The binder covers a patch of helices, strands and loops, where nonpolar side chains mix with polar ones, on an SsgA family sporulation and cell division regulator from Actinomycetota. All structures and binding effects described here are computed, not measured.

Target sequence: MLRKTPGPRGFPTEVAHTLDGAILRVPLGSGDELVGWLSIEYSREDPLLVSIAVRAPSRAIVLERTMLRMDLRNALNISIRYQNMTVEPGGARGFTSFQFEERLVIITTLVPSDVIARFLRATDDVVPPGQPETEAVSSMLQDLLQDSGA

The starting design is a 94-residue minibinder: MSKKEKKKIIANRKKILKPYLKVLIKEVKKAAEKASSDEAKENIKRKVKSFVKLLLGGAKDKFIKKVMDLVAEAVKLGEDFDLDDYDFDLDDLD

Computed backbone of the complex, before any changes:
Amino acid sequence: MLRKTPGPRGFPTEVAHTLDGAILRVPLGSGDELVGWLSIEYSREDPLLVSIAVRAPSRAIVLERTMLRMDLRNALNISIRYQNMTVEPGGARGFTSFQFEERLVIITTLVPSDVIARFLRATDDVVPPGQPETEAVSSMLQDLLQDSGA
Amino acid sequence: MSKKEKKKIIANRKKILKPYLKVLIKEVKKAAEKASSDEAKENIKRKVKSFVKLLLGGAKDKFIKKVMDLVAEAVKLGEDFDLDDYDFDLDDLD
């Protein structure tokens, strides 16, 4: 389910999404698996990045990661590997696989690829890719770095 | 992973990172020209490092240092710098 938070005048400023049924594969030593949720969020304030949270059924955040929005888009077609996270096509059945490494725990979730695609289209309404994204990043960096010299 | 698949991943990664690095270099050059002290320059470096860490989602310290060194070289070389001359090694992302 996609959620959009309106900005000051009713325009979207961020997209938040919580994916039901994400499978959290945490080995418990007994053979049991914990089922959890994956939420993916995008904000105009961080226009290059998507934020990914893995949540236990209690809603507690188990871990958080960030990745480039463009990397998530490419992950629909090729394996994208970060130091502690891999996102890639999850086989032939229209799923995207998220694998997270946190010390001694490996967490794997599968998300329907069309859900990821719909999320990315919603983020395009917030900050379109290409020059608008580059301009948003330039503005963000200008603000960040201007404060260093004052 | 085959050599062809690795080559495609490298090419795609460069394509994604290049425009962001160009923007970063542009803005760092502007800030560095305004910096009047060693403390101001160090503050810029710290903020750039924070941005790179955010951008790459916890990449290895060695890769972050390589990106920071690349930015510093680009500022030093000015118009002679061409980002297309630089390759990113996938091993550094681990």

Substitutions always refer to the binder, and each mutant is built on and compared with the best design so far.

## Mutant 1: Asn12Thr/Ile16Tyr

In the binder's first helix, Asn12 grazes target Asn74 and Ile16 rests on target Met70. The mutant ranks about the same and is set aside. Thr12 makes no steady contact, while Tyr16 still rests on Met70, so the larger ring appears to add little.

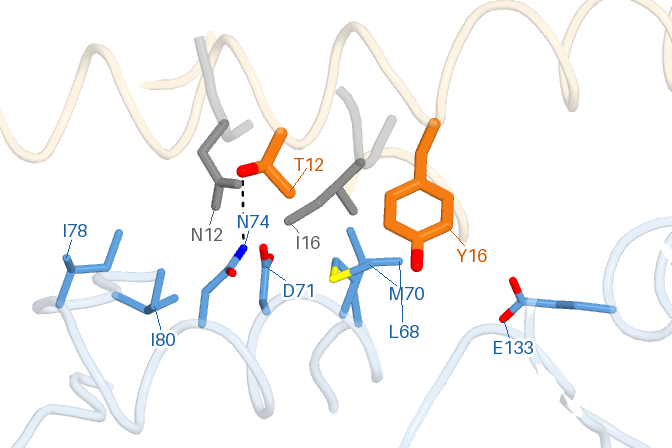
Asn12Thr/Ile16Tyr near target Met70 and Asn74, with old side chains gray, new ones orange and target residues blue. These views use one predicted model apiece and draw its polar contacts as dashes; the text follows the consensus of the predictions, so the two can differ.

## Mutant 2: Ile9Phe

Ile9, in the first helix, lies against Ile78 in a target loop. Predicted binding is stronger, and Phe9 is kept. The ring meets target Ile80 instead, probably because it reaches farther across this nonpolar patch.

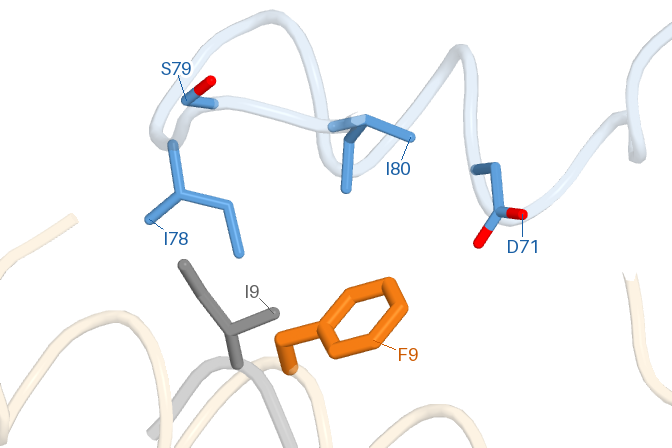
Ile9Phe beside target Ile78 and Ile80.

## Mutant 3: Ala40Glu/Leu55Ile

In the second helix, Ala40 brushes target Ser148 and Leu55 brushes target Leu68. The pair underperforms in silico and is dropped. Ile55 meets target Leu48, Glu40 finds no steady partner, and binder Lys47 loses a hydrogen bond to Ser148. That loss may matter, but neither substitution is isolated.

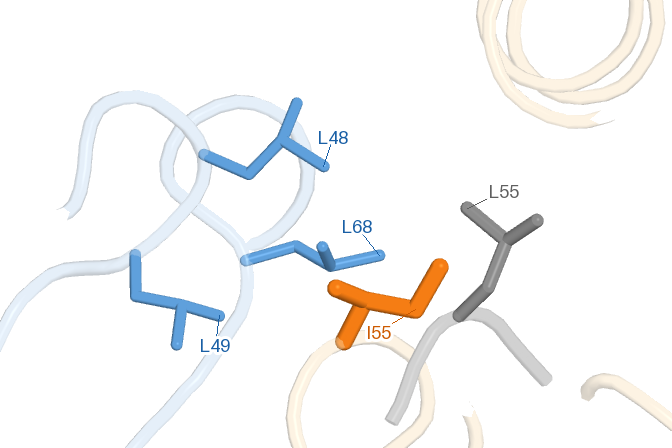
Leu55Ile with target Leu48, Leu49 and Leu68.

## Mutant 4: Glu5Asp/Glu27Ile

Glu5 only skims target Ile78, whereas Glu27, farther along the first helix, hydrogen-bonds to target Ser138 and Gln142 and leans on Leu141. The mutant ranks lower and is discarded. Asp5 settles against Ile78, and Ile27 extends its contacts to target Leu145 but cannot make side-chain hydrogen bonds. The added packing may not repay the lost polar interactions.

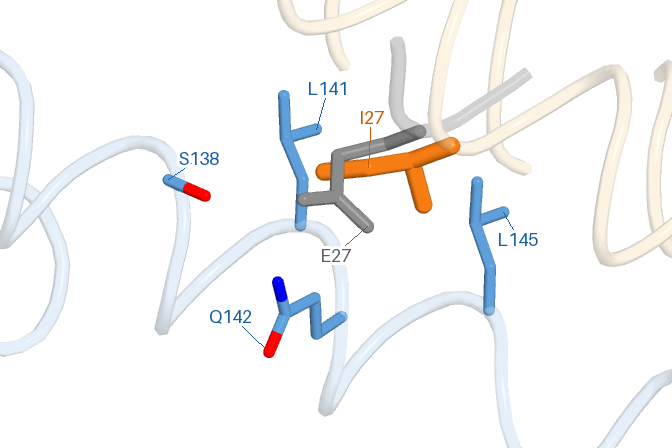
Glu27Ile among target Ser138, Leu141, Gln142 and Leu145.

## Mutant 5: Phe51Val

From the second helix, Phe51 reaches target Leu48, Val137, Met140 and Leu141. This substitution is predicted to be damaging and is not kept. Val51 only grazes target Leu144, and although packing appears elsewhere, binder Asn12 loses a hydrogen bond to target Asn74. In this setting, valine seems too short to replace the ring.

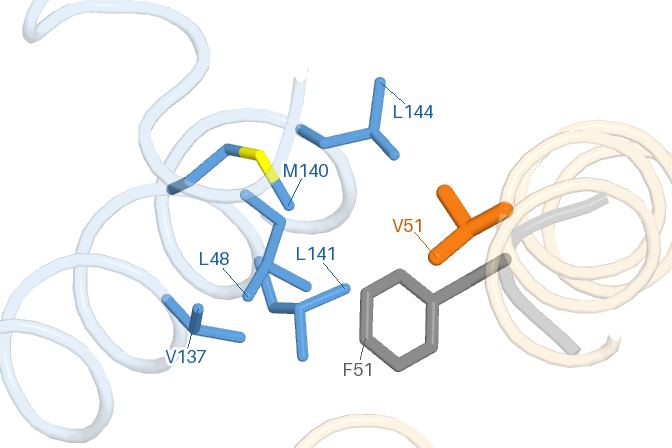
Phe51Val with target Leu48, Val137, Met140, Leu141 and Leu144.

## Mutant 6: Tyr20Trp/Glu27Gln

Tyr20, in the first helix, nestles among target Leu48, Thr134 and Val137 and hydrogen-bonds to Glu133. Glu27 bonds to target Ser138 and Gln142. Predicted binding is far weaker, and the mutant is rejected. No reliable bound arrangement emerges, so there are no new contacts to inspect. Tryptophan is bulkier and lacks the hydroxyl, while glutamine removes a charge; either change could be responsible.

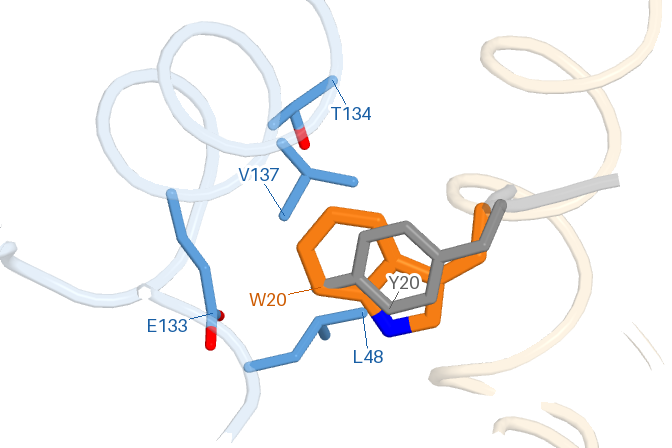
Tyr20Trp with target Leu48, Glu133, Thr134 and Val137.

## Mutant 7: Val23Ala/Val28Leu/Gly58Glu

In the first helix, Val23 sits on target Thr134, Val137 and Ser138, and Val28 brushes Leu145. Gly58, in a binder loop, has no steady partner. The combination ranks lower and is left behind. Ala23 retains only glancing contacts, Leu28 gains nothing, and Glu58 just reaches target Tyr82. Binder Asn12 also loses its bond to target Asn74. These contacts do not single out a cause.

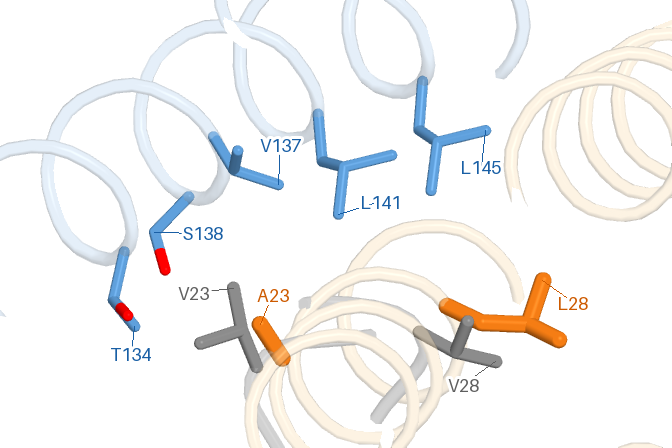
Val23Ala and Val28Leu along target Thr134, Val137, Ser138, Leu141 and Leu145.

## Mutant 8: Ile10Tyr/Ile16Gln

Ile10, in the first helix, has no lasting target contact, and Ile16 rests on target Met70. The mutant outperforms the best design so far in silico, and both substitutions carry forward. Tyr10 covers target Ile78, while Gln16 keeps Met70 and hydrogen-bonds to target Asn74 as binder Asn12 lets go of it. Binder Phe9 moves from target Ile80 to Asn77, and binder Leu17 and Tyr20 join in against Met70. The new ring contact and the amide's mixed polar and nonpolar role may both help.

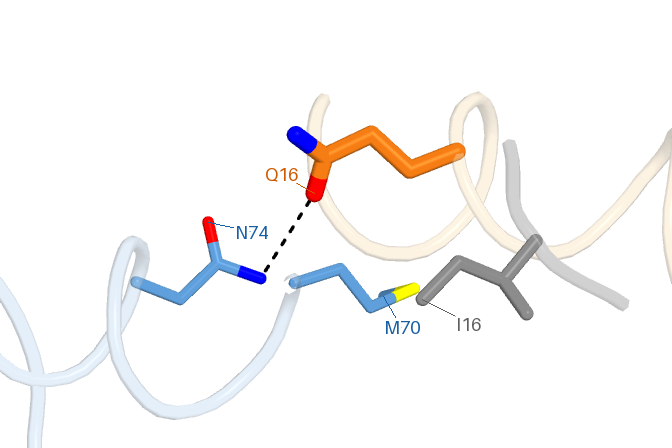
Ile16Gln beside target Met70 and Asn74.

## Mutant 9: Val48Gly/Leu54Lys

In the second helix, Val48 skims target Leu145 and Leu54 lies on target Leu49. The pair is predicted to be advantageous and is adopted. Gly48 and Lys54 keep the same partners, so the contacts do not explain the gain. Lysine can, however, pack with its hydrocarbon stem while leaving its charged tip free.

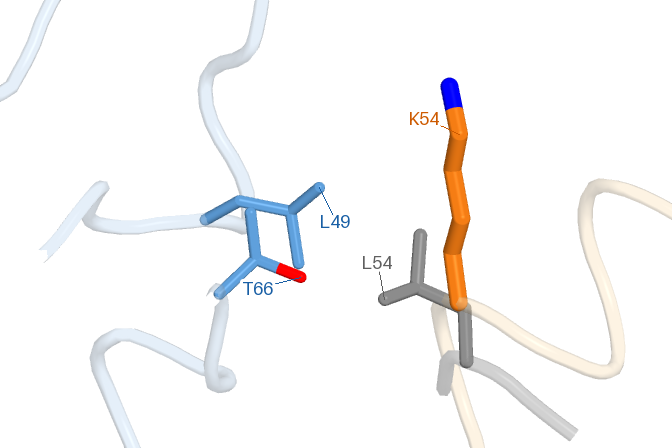
Leu54Lys near target Leu49 and Thr66.

## Mutant 10: Pro19Ile/Val23Ala

Pro19, in the first helix, makes no steady target contact, while Val23 sits on target Thr134, Val137 and Ser138. The changes are predicted to be tolerated, but are not retained. Ile19 brushes Thr134, Ala23 makes only light contact, and binder Gln16 and Glu27 lose hydrogen bonds to target Asn74 and Ser138, respectively. Either Val23 is dispensable or removing a helix-straining proline offsets its loss.

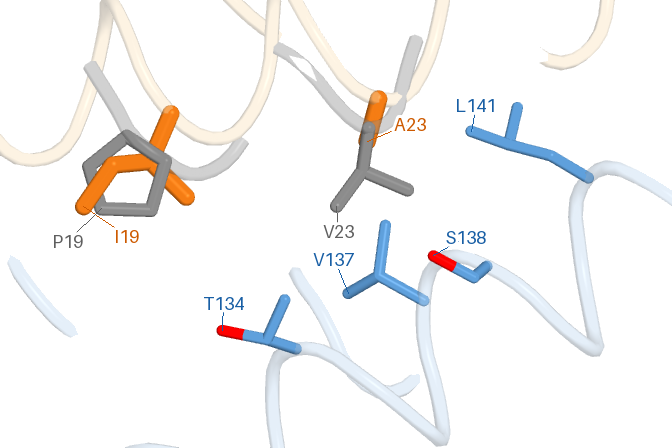
Pro19Ile/Val23Ala beside target Thr134, Val137, Ser138 and Leu141.

## Mutant 11: Ile44Asp

Ile44, in the second helix, has only slight contact with target Leu145. Predicted binding is essentially unchanged, so isoleucine stays. Asp44 hydrogen-bonds to target Ser148, but a bond at the rim of the interface probably competes with water and yields little.

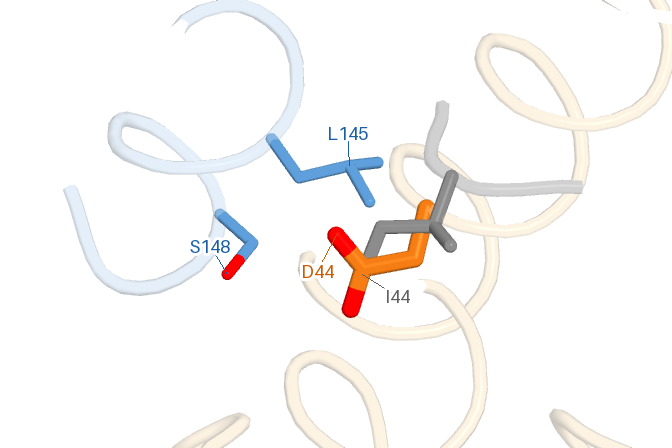
Ile44Asp near target Leu145 and Ser148.

## Mutant 12: Asn43Phe/Phe51Val/Asp92Gly

Asn43 in the second helix and Asp92 in the binder's tail lack steady partners, while Phe51 touches target Leu48, Met140 and Leu141. This mutant underperforms in silico and is dropped. Phe43 meets target Ser148, Gly92 stays clear, and Val51 keeps only Leu141. Binder Asp61 gains a backbone hydrogen bond to target Gln83, but binder Leu55 leaves target Leu68. As in mutant 5, the ring's lost packing may go uncompensated.

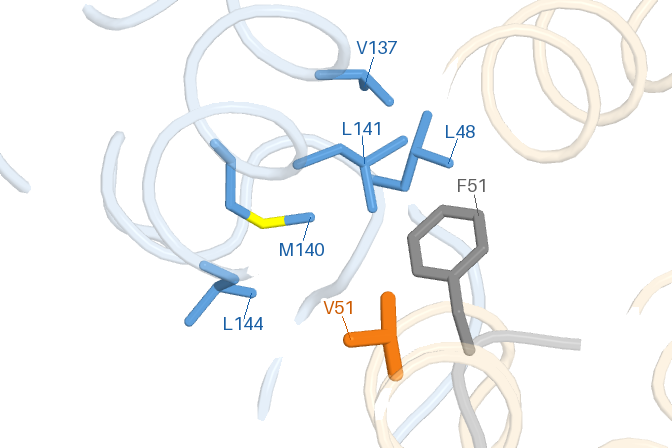
Phe51Val with target Leu48, Met140 and Leu141.

## Mutant 13: Met1Leu/Arg46Lys/Leu55Ile

Met1, at the binder's N terminus, touches target Asn77. In the second helix, Arg46 has no steady partner and Leu55 rests on target Leu68. The mutant ranks neither higher nor lower and is set aside. Leu1 keeps Asn77, Lys46 remains unengaged, and Ile55 switches to target Leu48. Isoleucine thus seems acceptable here, which casts suspicion on Ala40Glu in mutant 3.

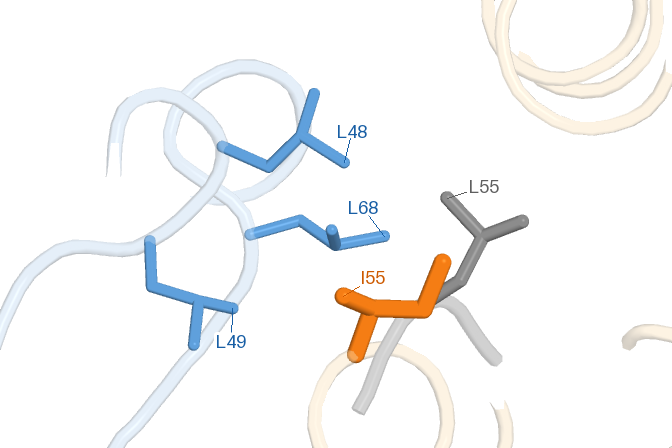
Leu55Ile among target Leu48, Leu49 and Leu68.

## Mutant 14: Pro19Ile/Phe51Val/Gly58Glu

Pro19 has no steady partner, Phe51 touches target Leu48, Met140 and Leu141, and Gly58 skims target Arg81 and Tyr82. Predicted binding is stronger, and all three substitutions are kept. Ile19 grazes target Thr134 and Val51 holds only Leu141, but Glu58 now lies against target Arg65, Thr66 and Tyr82, with a backbone-to-backbone hydrogen bond to Gln83. Binder Lys60 and Asp61 engage the same target loop, and binder Leu55 trades target Leu68 for Leu49.

Val51 and Glu58 have each appeared in lower-ranking mutants, so their value seems to depend on context. Perhaps the smaller valine lets the binder's loop settle where glutamate can make these contacts.

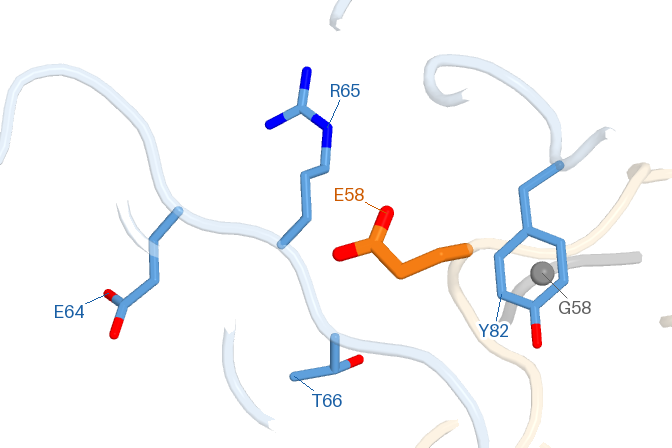
Gly58Glu with target Glu64, Arg65, Thr66 and Tyr82, the old binder overlaid on the new pose.

## Mutant 15: Leu55Gly

Leu55, late in the second helix, lies on target Leu48 and Leu49. Its replacement is predicted to be damaging and is rejected. Gly55 makes a backbone hydrogen bond to target Tyr82, but the binder shifts, and its Leu17, Val23 and Leu24 lose contact with target Met70, Ser138 and Leu141, respectively. A nonpolar side chain at 55 probably helps hold both helices in place.

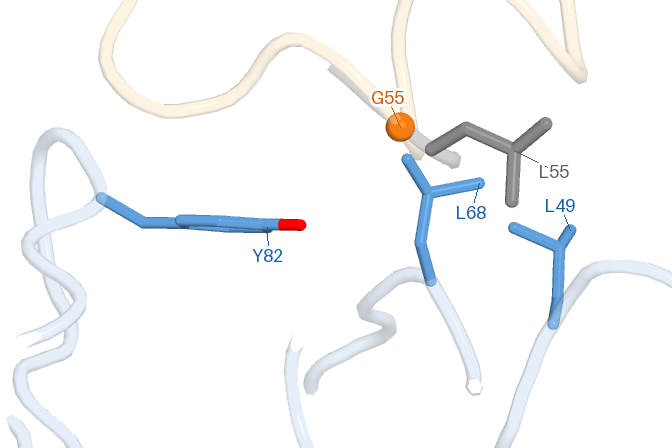
Leu55Gly with target Leu49, Leu68 and Tyr82, the old binder overlaid on the new pose.

## The final design

Mutant 14 is the overall best, ranking far higher than the start with a confidently modelled interface. It carries Ile9Phe/Ile10Tyr/Ile16Gln/Pro19Ile/Val48Gly/Phe51Val/Leu54Lys/Gly58Glu.

Final sequence: MSKKEKKKFYANRKKQLKIYLKVLIKEVKKAAEKASSDEAKENIKRKGKSVVKKLLGEAKDKFIKKVMDLVAEAVKLGEDFDLDDYDFDLDDLD

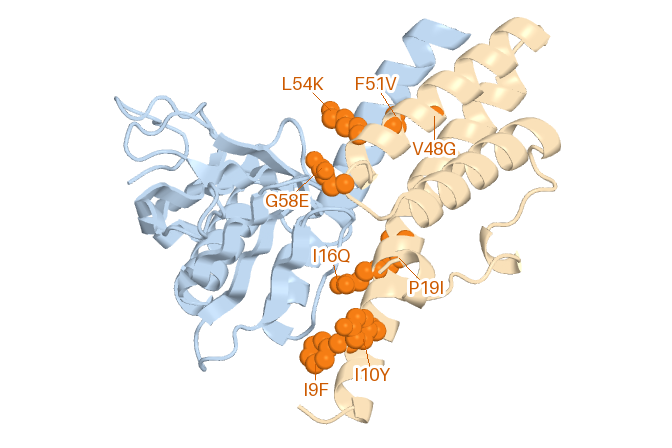
The final complex, with the target pale blue, the binder pale orange and side chains that differ from the start as orange spheres.

Along the binder's first helix, the predictions favor aromatic rings at 9 and 10 over the target's Asn77–Ile80 loop, Arg13 paired with target Asp71, and Gln16 spanning target Met70 and Asn74. They also favor keeping Tyr20 and Glu27, which combine packing with hydrogen bonds to target Glu133 and Gln142, although neither was varied alone.

In the second helix, the preferred arrangement has a nonpolar residue at 55 against target Leu48 and Leu49, and lysine at 54, which forms a salt bridge with target Asp46 in the final model. Position 51 favors phenylalanine, except when valine comes with Ile19 and Glu58 and the binder's loop engages target Tyr82 and Gln83.

The predictions argue against glycine at 55, shrinking 51 on its own, and replacing Tyr20 and Glu27 together. They give little reason to pursue extra contacts with target Ser148 at the rim.